Client: My nanobody is modelled over a largely helical surface of a putative pterin-4-alpha-carbinolamine dehydratase from Mycobacterium, where nonpolar side chains lie among charged ones.

The target sequence is: MTVSTPEQHEQRASHDASEGKHNVCQGRLAALADAAVSEKLGALPGWQLLDMRLSRAFQCTNFDQSIDFMNRVASIANDINHHPDIAVLDKRSVRVTAWTRKLGYLTDIDFDLAASVEAMYATEFADRPAR

The starting binder is: QLQLVETGGGLVKPGGSLRLSCVVSGFNINFYAMAWVRQAPGKELEWVSTIIAAIGTTYYEDSVRGRFTISTDNAKNTLYLQMSSLKPEDTAVYYCARAYIGSPTDIESLSPWGQGTQVTVSS

Predicted starting complex, target first:
């Protein structure tokens, strides 16, 4: 299918003048089919589908780093205006769980959040966890 | 609070070169994909190029592949577009914007955007 024309973001008017712009563009809030979820999950090693939610635990070196990681996840969540559950478990494990609550399943924004968390973890934190 | 500022546009002859810069404040460009988009007079917005700096992946629209190079300077939180072999049809306002890593070329999901810088390719 052809890619639709661009829609306006908050800093520019689109040629459509769409209002679906502040935190998630249109289409990104649509529930994903199971085949799409499987494909997108395949691109995110370490993430899994738990109870119809996208989830991964990240290992940190100590409790302070766990809190720092949690705050970084929170910063990303605020930036994209999509907020996962974040839990520090057993001092050094931080579980991030994303889903689109209104739909009870996953949308593109859940996978976008996961990808940005991965980019942040790779850039700012110690060695990536062994698989 | 988020700010993207493009510079480096100007008037250039066909075959010439320009380097565009986009200085970003308010978020870390390494956590996202970053894109260049252009709009020629009277035309729709056209996606040009995207980079995912954290993994080193780049994407180019077919008409600019081989002529344009997208890059970042992560220490300066700055995105670049090196444009070479410029053609009159490259004349446009060029914008930088943040993209989602999961949809790196989806122009509809870009937010926030810069104010743009004019590139004019003319004899």
């Amino acid at each position: 299918m052809t890619v639709s024309t661009p829609e306006q973001h908050e800093q520019r008017a689109s040629h459509d003048a769409s209002e679906g712009k502040h935190n998630v563009c249109q289409g990104r809030l649509a529930a994903l089919a199971d085949a799409a979820v499987s494909e997108k999950l395949g691109a995110l090693p370490g993430w899994q589908l738990l109870d119809m939610r996208l989830s991964r635990a990240f290992q940190c070196t100590n409790f302070d780093q766990s809190i720092d990681f949690m705050n970084r996840v929170a910063s990303i969540a605020n930036d994209i205006n999509h907020h996962p559950d974040i839990a520090v478990l057993d001092k050094r494990s931080v579980r991030v769980t994303a889903w689109t609550r209104k739909l009870g399943y996953l949308t593109d924004i859940d996978f976008d959040l996961a990808a940005s968390v991965e980019a942040m973890y790779a850039t700012e934190f110690a060695d990536r966890p062994a698989r | 609070q988020l700010q993207l500022v493009e510079t480096g546009g100007g008037l250039v002859k066909p075959g010439g070169s320009l380097r565009l810069s986009c200085v970003v404040s308010g978020f870390n460009i390494n956590f996202y994909a970053m894109a260049w988009v252009r709009q020629a007079p009277g035309k729709e917005l056209e996606w040009v190029s995207t980079i995912i700096a954290a993994i080193g992946t780049t994407y180019y629209e077919d008409s600019v592949r081989g002529r344009f190079t997208i890059s970042t300077d992560n220490a300066k939180n700055t995105l670049y577009l090196q444009m070479s072999s410029l053609k009159p049809e490259d004349t446009a306002v060029y914008y930088c914007a943040r993209a989602y890593i999961g949809s790196p070329t989806d122009i509809e999901s870009l937010s926030p955007w810069g104010q743009g810088t004019q590139v004019t390719v003319s004899s």

How does the binder cover that surface?

Consultant: With each chain numbered sequentially, not by an antibody scheme, CDR1 lies against target Ile76, Asp79 and Met120, CDR2 reaches target Ala119, and CDR3 covers target Arg28, Ile80 and Ala115. All structures and effects here come from computation, not experiment. Each variant is compared with the baseline, the best design so far.

Client: What does Y100N do in CDR3?

Consultant: It is predicted to be strongly deleterious. Binder Tyr100 rests against target Arg28, Ile80, Ile109 and Asp112, and with asparagine the binder cannot be placed reliably. A short polar amide is probably a poor substitute for a broad ring beside isoleucines.

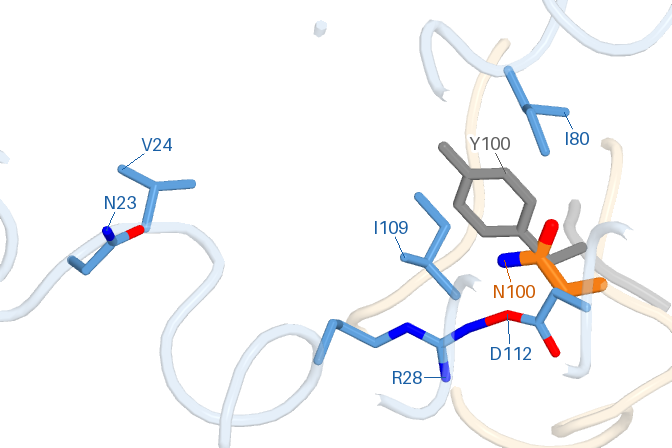
Y100N near target Arg28, Ile80, Ile109 and Asp112, with the old side chain gray, the new one orange and target residues blue. The close-ups each come from a single predicted structure, whose polar contacts are dashed; the discussion ignores those that don't recur across predictions.

Client: And A54Y, in CDR2?

Consultant: Computed binding stays about level, so alanine remains. Tyrosine keeps the contact with target Ala119 and reaches target Ala122 as the pose shifts. There seems to be room for a ring, but little reward for it.

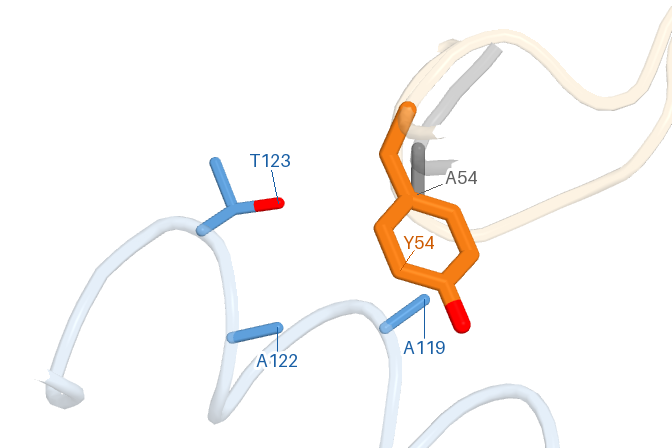
A54Y beside target Ala119, Ala122 and Thr123.

Client: What about F31Y in CDR1?

Consultant: Computed binding goes up sharply, and this becomes the baseline. Like phenylalanine, binder Tyr31 lies against target Ile76, Met120 and Glu124, with a backbone hydrogen bond to target Ser116. Its hydroxyl adds hydrogen bonds to target Arg72 and Glu124. The binder shifts, bringing its Tyr32 against target Asp79 and breaking the salt bridge from its Asp106 to target Arg28. The gain likely comes from reaching charged neighbours while preserving the ring's packing.

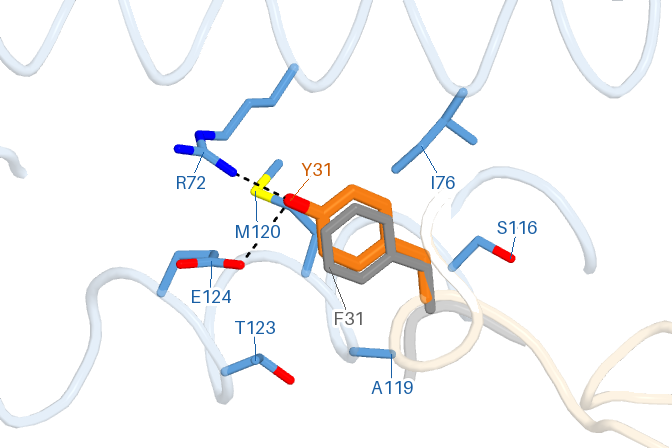
F31Y among target Arg72, Ile76, Met120 and Glu124.

Client: How does Y32W fare next door?

Consultant: That replacement is predicted to be highly deleterious. Tryptophan still touches target Asp79 and Ile80, but lacks tyrosine's hydrogen bond to Asp79 and its contact with target Ser116. In the altered pose, binder Arg98 gains a salt bridge to target Asp79, which apparently cannot compensate. Tyrosine's size and hydroxyl seem to suit this spot, and it stays.

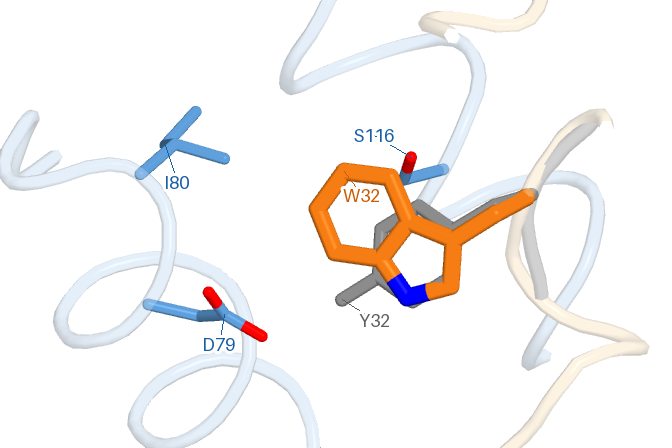
Y32W with target Asp79, Ile80 and Ser116.

Client: What happens with G102L in CDR3?

Consultant: It is predicted to be beneficial and joins the baseline. Glycine only grazes target Asp112, whereas leucine settles against target Phe111 and Ala115, with some movement of the binder. Covering that nonpolar patch with a nonpolar side chain plausibly explains the gain.

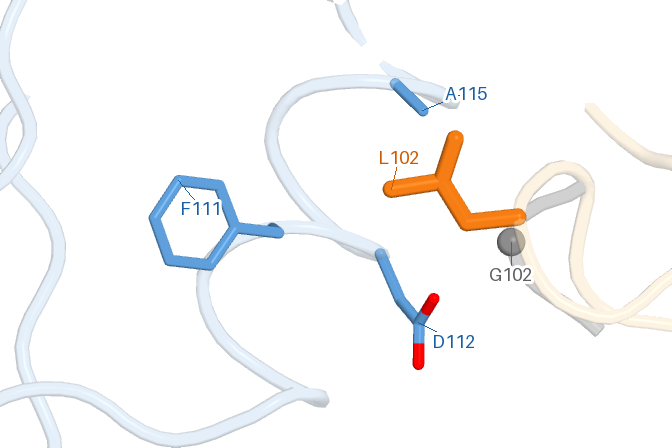
G102L beside target Phe111, Asp112 and Ala115.

Client: And the adjacent replacement, I101R?

Consultant: Computed binding goes down steeply. Binder Ile101 sits against target Ala115, while the arginine variant has no dependable pose. An alanine methyl group offers a charge nothing to pair with, which may be why the compact hydrophobic residue does better.

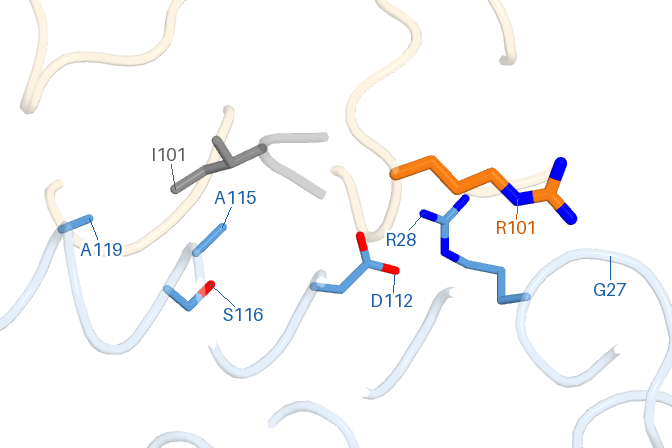
I101R near target Arg28, Asp112, Ala115 and Ser116.

Client: What if Y32K/L102H are made together?

Consultant: The pair is predicted to be severely deleterious, and neither is kept. In the baseline, binder Tyr32 hydrogen-bonds to target Asp79 and touches target Ser116, while binder Leu102 covers target Phe111 and Ala115. The variant yields no trustworthy arrangement. Lysine removes a ring and histidine brings polarity to a nonpolar patch, but their shares of the loss cannot be separated.

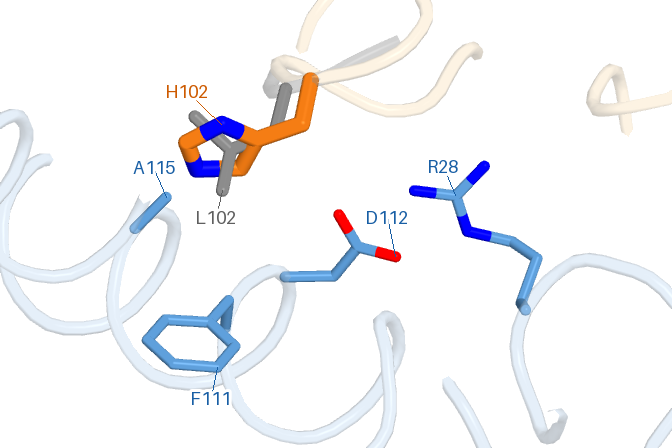
L102H with target Arg28, Phe111, Asp112 and Ala115.

Client: How about Y100G/E108G, both in CDR3?

Consultant: Computed binding goes down, so the baseline holds. Binder Gly100 gives up the ring's packing on target Arg28, Ile80 and Ile109, and only brushes target Asp112. Binder position 108 trades marginal contact with target Val3 and Arg12 for marginal contact with target Arg28. As the pose moves, binder Tyr32 meets target Ile76, and binder Ser103 loses its hydrogen bond to target Arg28.

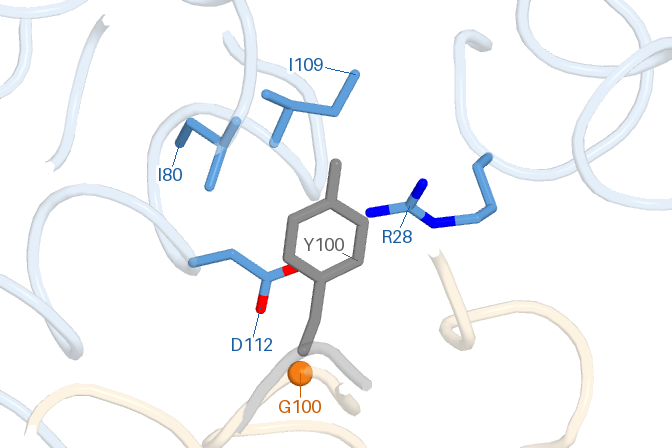
Y100G, from the paired replacement, near target Arg28, Ile80, Ile109 and Asp112.

Client: And Y100G alone?

Consultant: It too is predicted to be deleterious. The same ring packing disappears and the pose shifts, parting binder Ser103 from target Arg28 and binder Asn30 from target Thr123. Removing the ring is therefore enough to cause a loss without E108G. Both glycine and asparagine point to the value of tyrosine here, though the contacts do not explain why asparagine, on an earlier baseline, costs more.

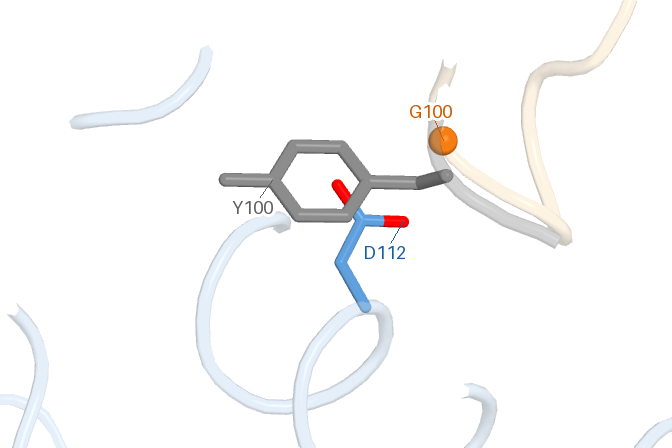
Y100G beside target Asp112.

Client: Back in CDR1, what does Y31L do?

Consultant: Computed binding drops a long way. The binder has no reliable placement with leucine, so its contacts cannot be described. Leucine is hydrophobic, but it has neither the flat ring that lies on target Ile76 and Met120 nor the hydroxyl that reaches target Arg72 and Glu124. Either absence could matter.

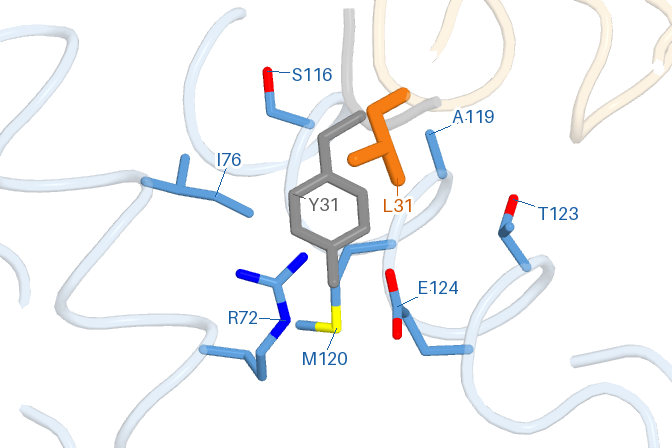
Y31L among target Arg72, Ile76, Met120 and Glu124.

Client: What about R98M, at the base of CDR3?

Consultant: A large deleterious effect is predicted. Binder Arg98 donates a hydrogen bond to the backbone of target Asp79, and with methionine the pose becomes uncertain. Methionine is also long and flexible, but its side chain cannot donate that bond, suggesting that arginine's polar tip is what counts.

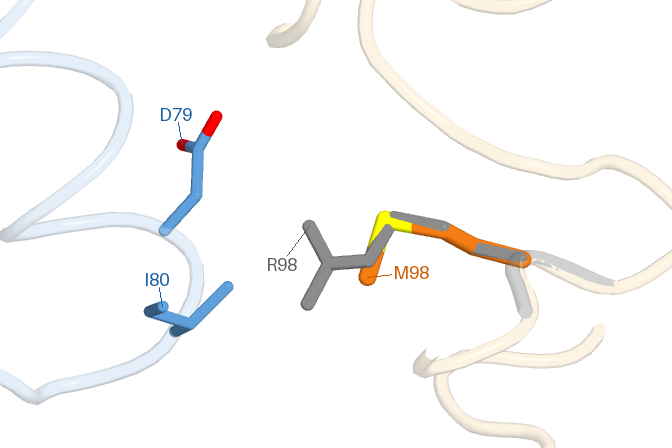
R98M next to target Asp79 and Ile80.

Client: How does G26D/L110M compare?

Consultant: Computed binding goes up, and both replacements enter the baseline. Position 26, in CDR1, only skims target Asp79 before and after. Position 110, in CDR3, exchanges a faint contact with target His9 for one with target Ala13. The new contacts appear in the binder's framework: Gln39 and Glu44 hydrogen-bond to the backbone of target Ser4, and binder Leu45 meets target His9. The benefit may be indirect, and neither replacement can be credited alone.

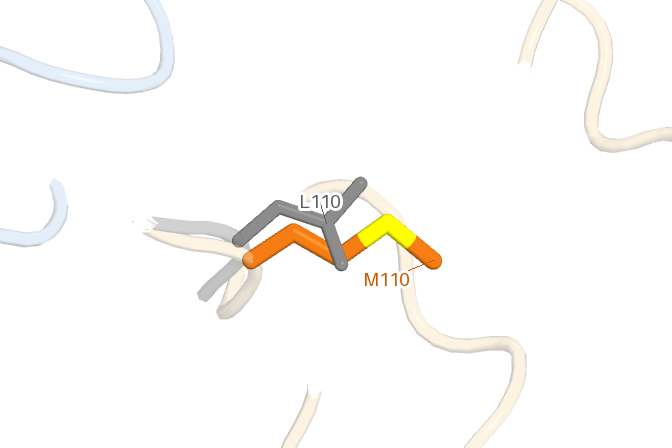
L110M, with no target residue close enough to be drawn.

Client: What does D26L do from there?

Consultant: It is predicted to be neutral, and aspartate stays. Either side chain hardly reaches target Asp79. Since acidic and hydrophobic residues fare alike, this peripheral position probably does not depend on its charge.

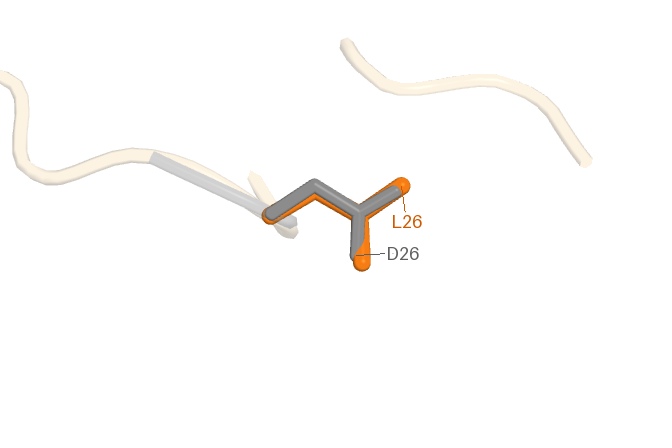
D26L, with no target residue near enough to appear.

Client: And I101R on this baseline?

Consultant: Once more, computed binding goes down heavily. Isoleucine's contact with target Ala115 gives way to a complex that cannot be modelled with confidence. The same result in both backgrounds suggests a local mismatch of size or charge.

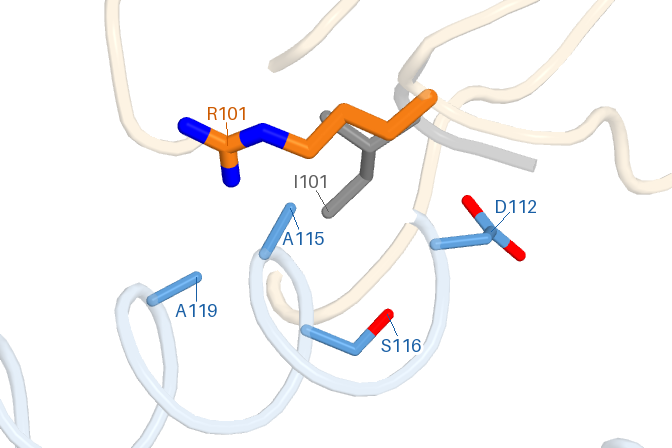
I101R near target Asp112, Ala115, Ser116 and Ala119.

Client: What about S103R, further along CDR3?

Consultant: The predicted effect is neutral, so serine is retained. Its hydrogen bond to target Arg28 is exchanged for arginine's salt bridge with target Asp112 and packing against target Asp108. Binder Trp113 also gains a backbone hydrogen bond to target Glu10. The gains and the loss may roughly cancel, so a new salt bridge need not improve a design.

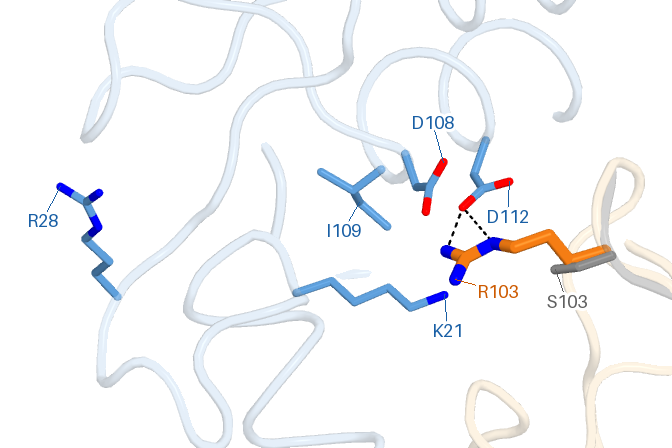
S103R among target Arg28, Asp108, Ile109 and Asp112.

Client: How does S109I fare in the same loop?

Consultant: It is predicted to be strongly deleterious. Binder Ser109 lies against target Arg28, and no convincing pose emerges with isoleucine. A bulkier, branched nonpolar group may crowd that arginine, which binder Tyr100 and Ser103 also contact.

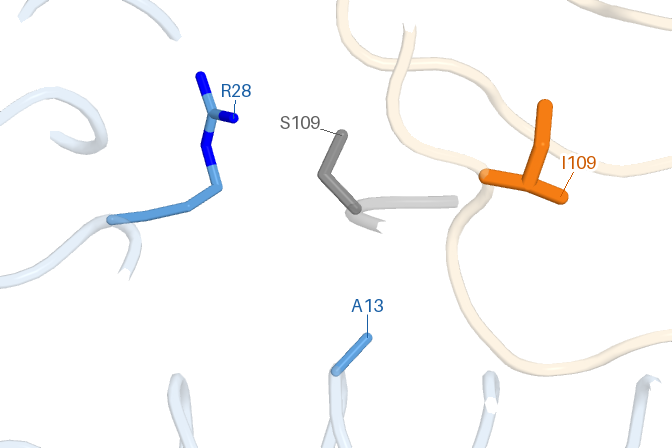
S109I with target Ala13 and Arg28.

Client: And Y31V in CDR1?

Consultant: Computed binding goes down, and tyrosine stays. Valine preserves the packing on target Ile76 and Met120 and the backbone hydrogen bond to target Ser116, but loses target Arg72 and Glu124. A new backbone hydrogen bond from binder Trp113 to target Glu10 does not make up the difference. Phenylalanine, leucine and valine all trail tyrosine, which supports a role for its hydroxyl. Why leucine costs more than valine is unclear from the contacts.

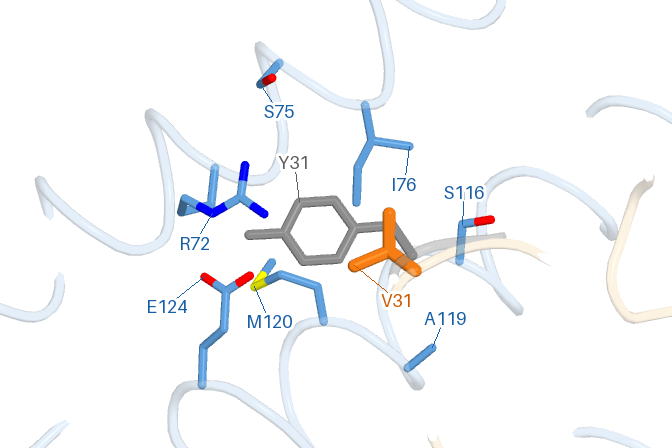
Y31V among target Arg72, Ile76, Met120 and Glu124.

Client: Which design comes out best overall?

Consultant: The one carrying G26D/F31Y/G102L/L110M. Its computed binding is far above that of the start, and its interface is predicted with confidence.

Its sequence is: QLQLVETGGGLVKPGGSLRLSCVVSDFNINYYAMAWVRQAPGKELEWVSTIIAAIGTTYYEDSVRGRFTISTDNAKNTLYLQMSSLKPEDTAVYYCARAYILSPTDIESMSPWGQGTQVTVSS

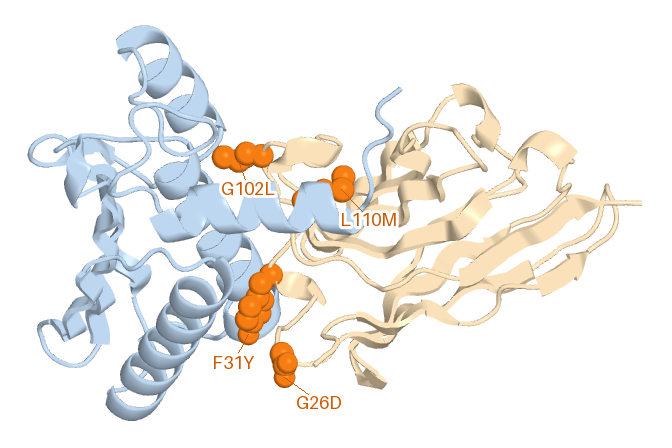
The whole final complex, with the target pale blue, the binder pale orange and the side chains that differ from the start as orange spheres.

Client: So what does this target want from a binder?

Consultant: The predictions favor tyrosines where nonpolar and charged surface meet. Binder Tyr31 covers target Ile76 and Met120 while bonding to target Arg72 and Glu124. Binder Tyr32 bonds to target Asp79, and binder Tyr100 spans target Arg28, Ile80, Ile109 and Asp112. They also favor aliphatic side chains at binder positions 101 and 102, over the patch around target Ala115, arginine at binder 98 for the backbone of target Asp79, and a small residue such as serine at binder 109. Framework contacts near the target's N-terminus may add support, while binder positions 26, 54 and 103 appear more tolerant.

The replacements to avoid, by these predictions, are those that remove any of those tyrosines, even for tryptophan at binder 32, and those that put methionine at binder 98, arginine at 101 or isoleucine at 109.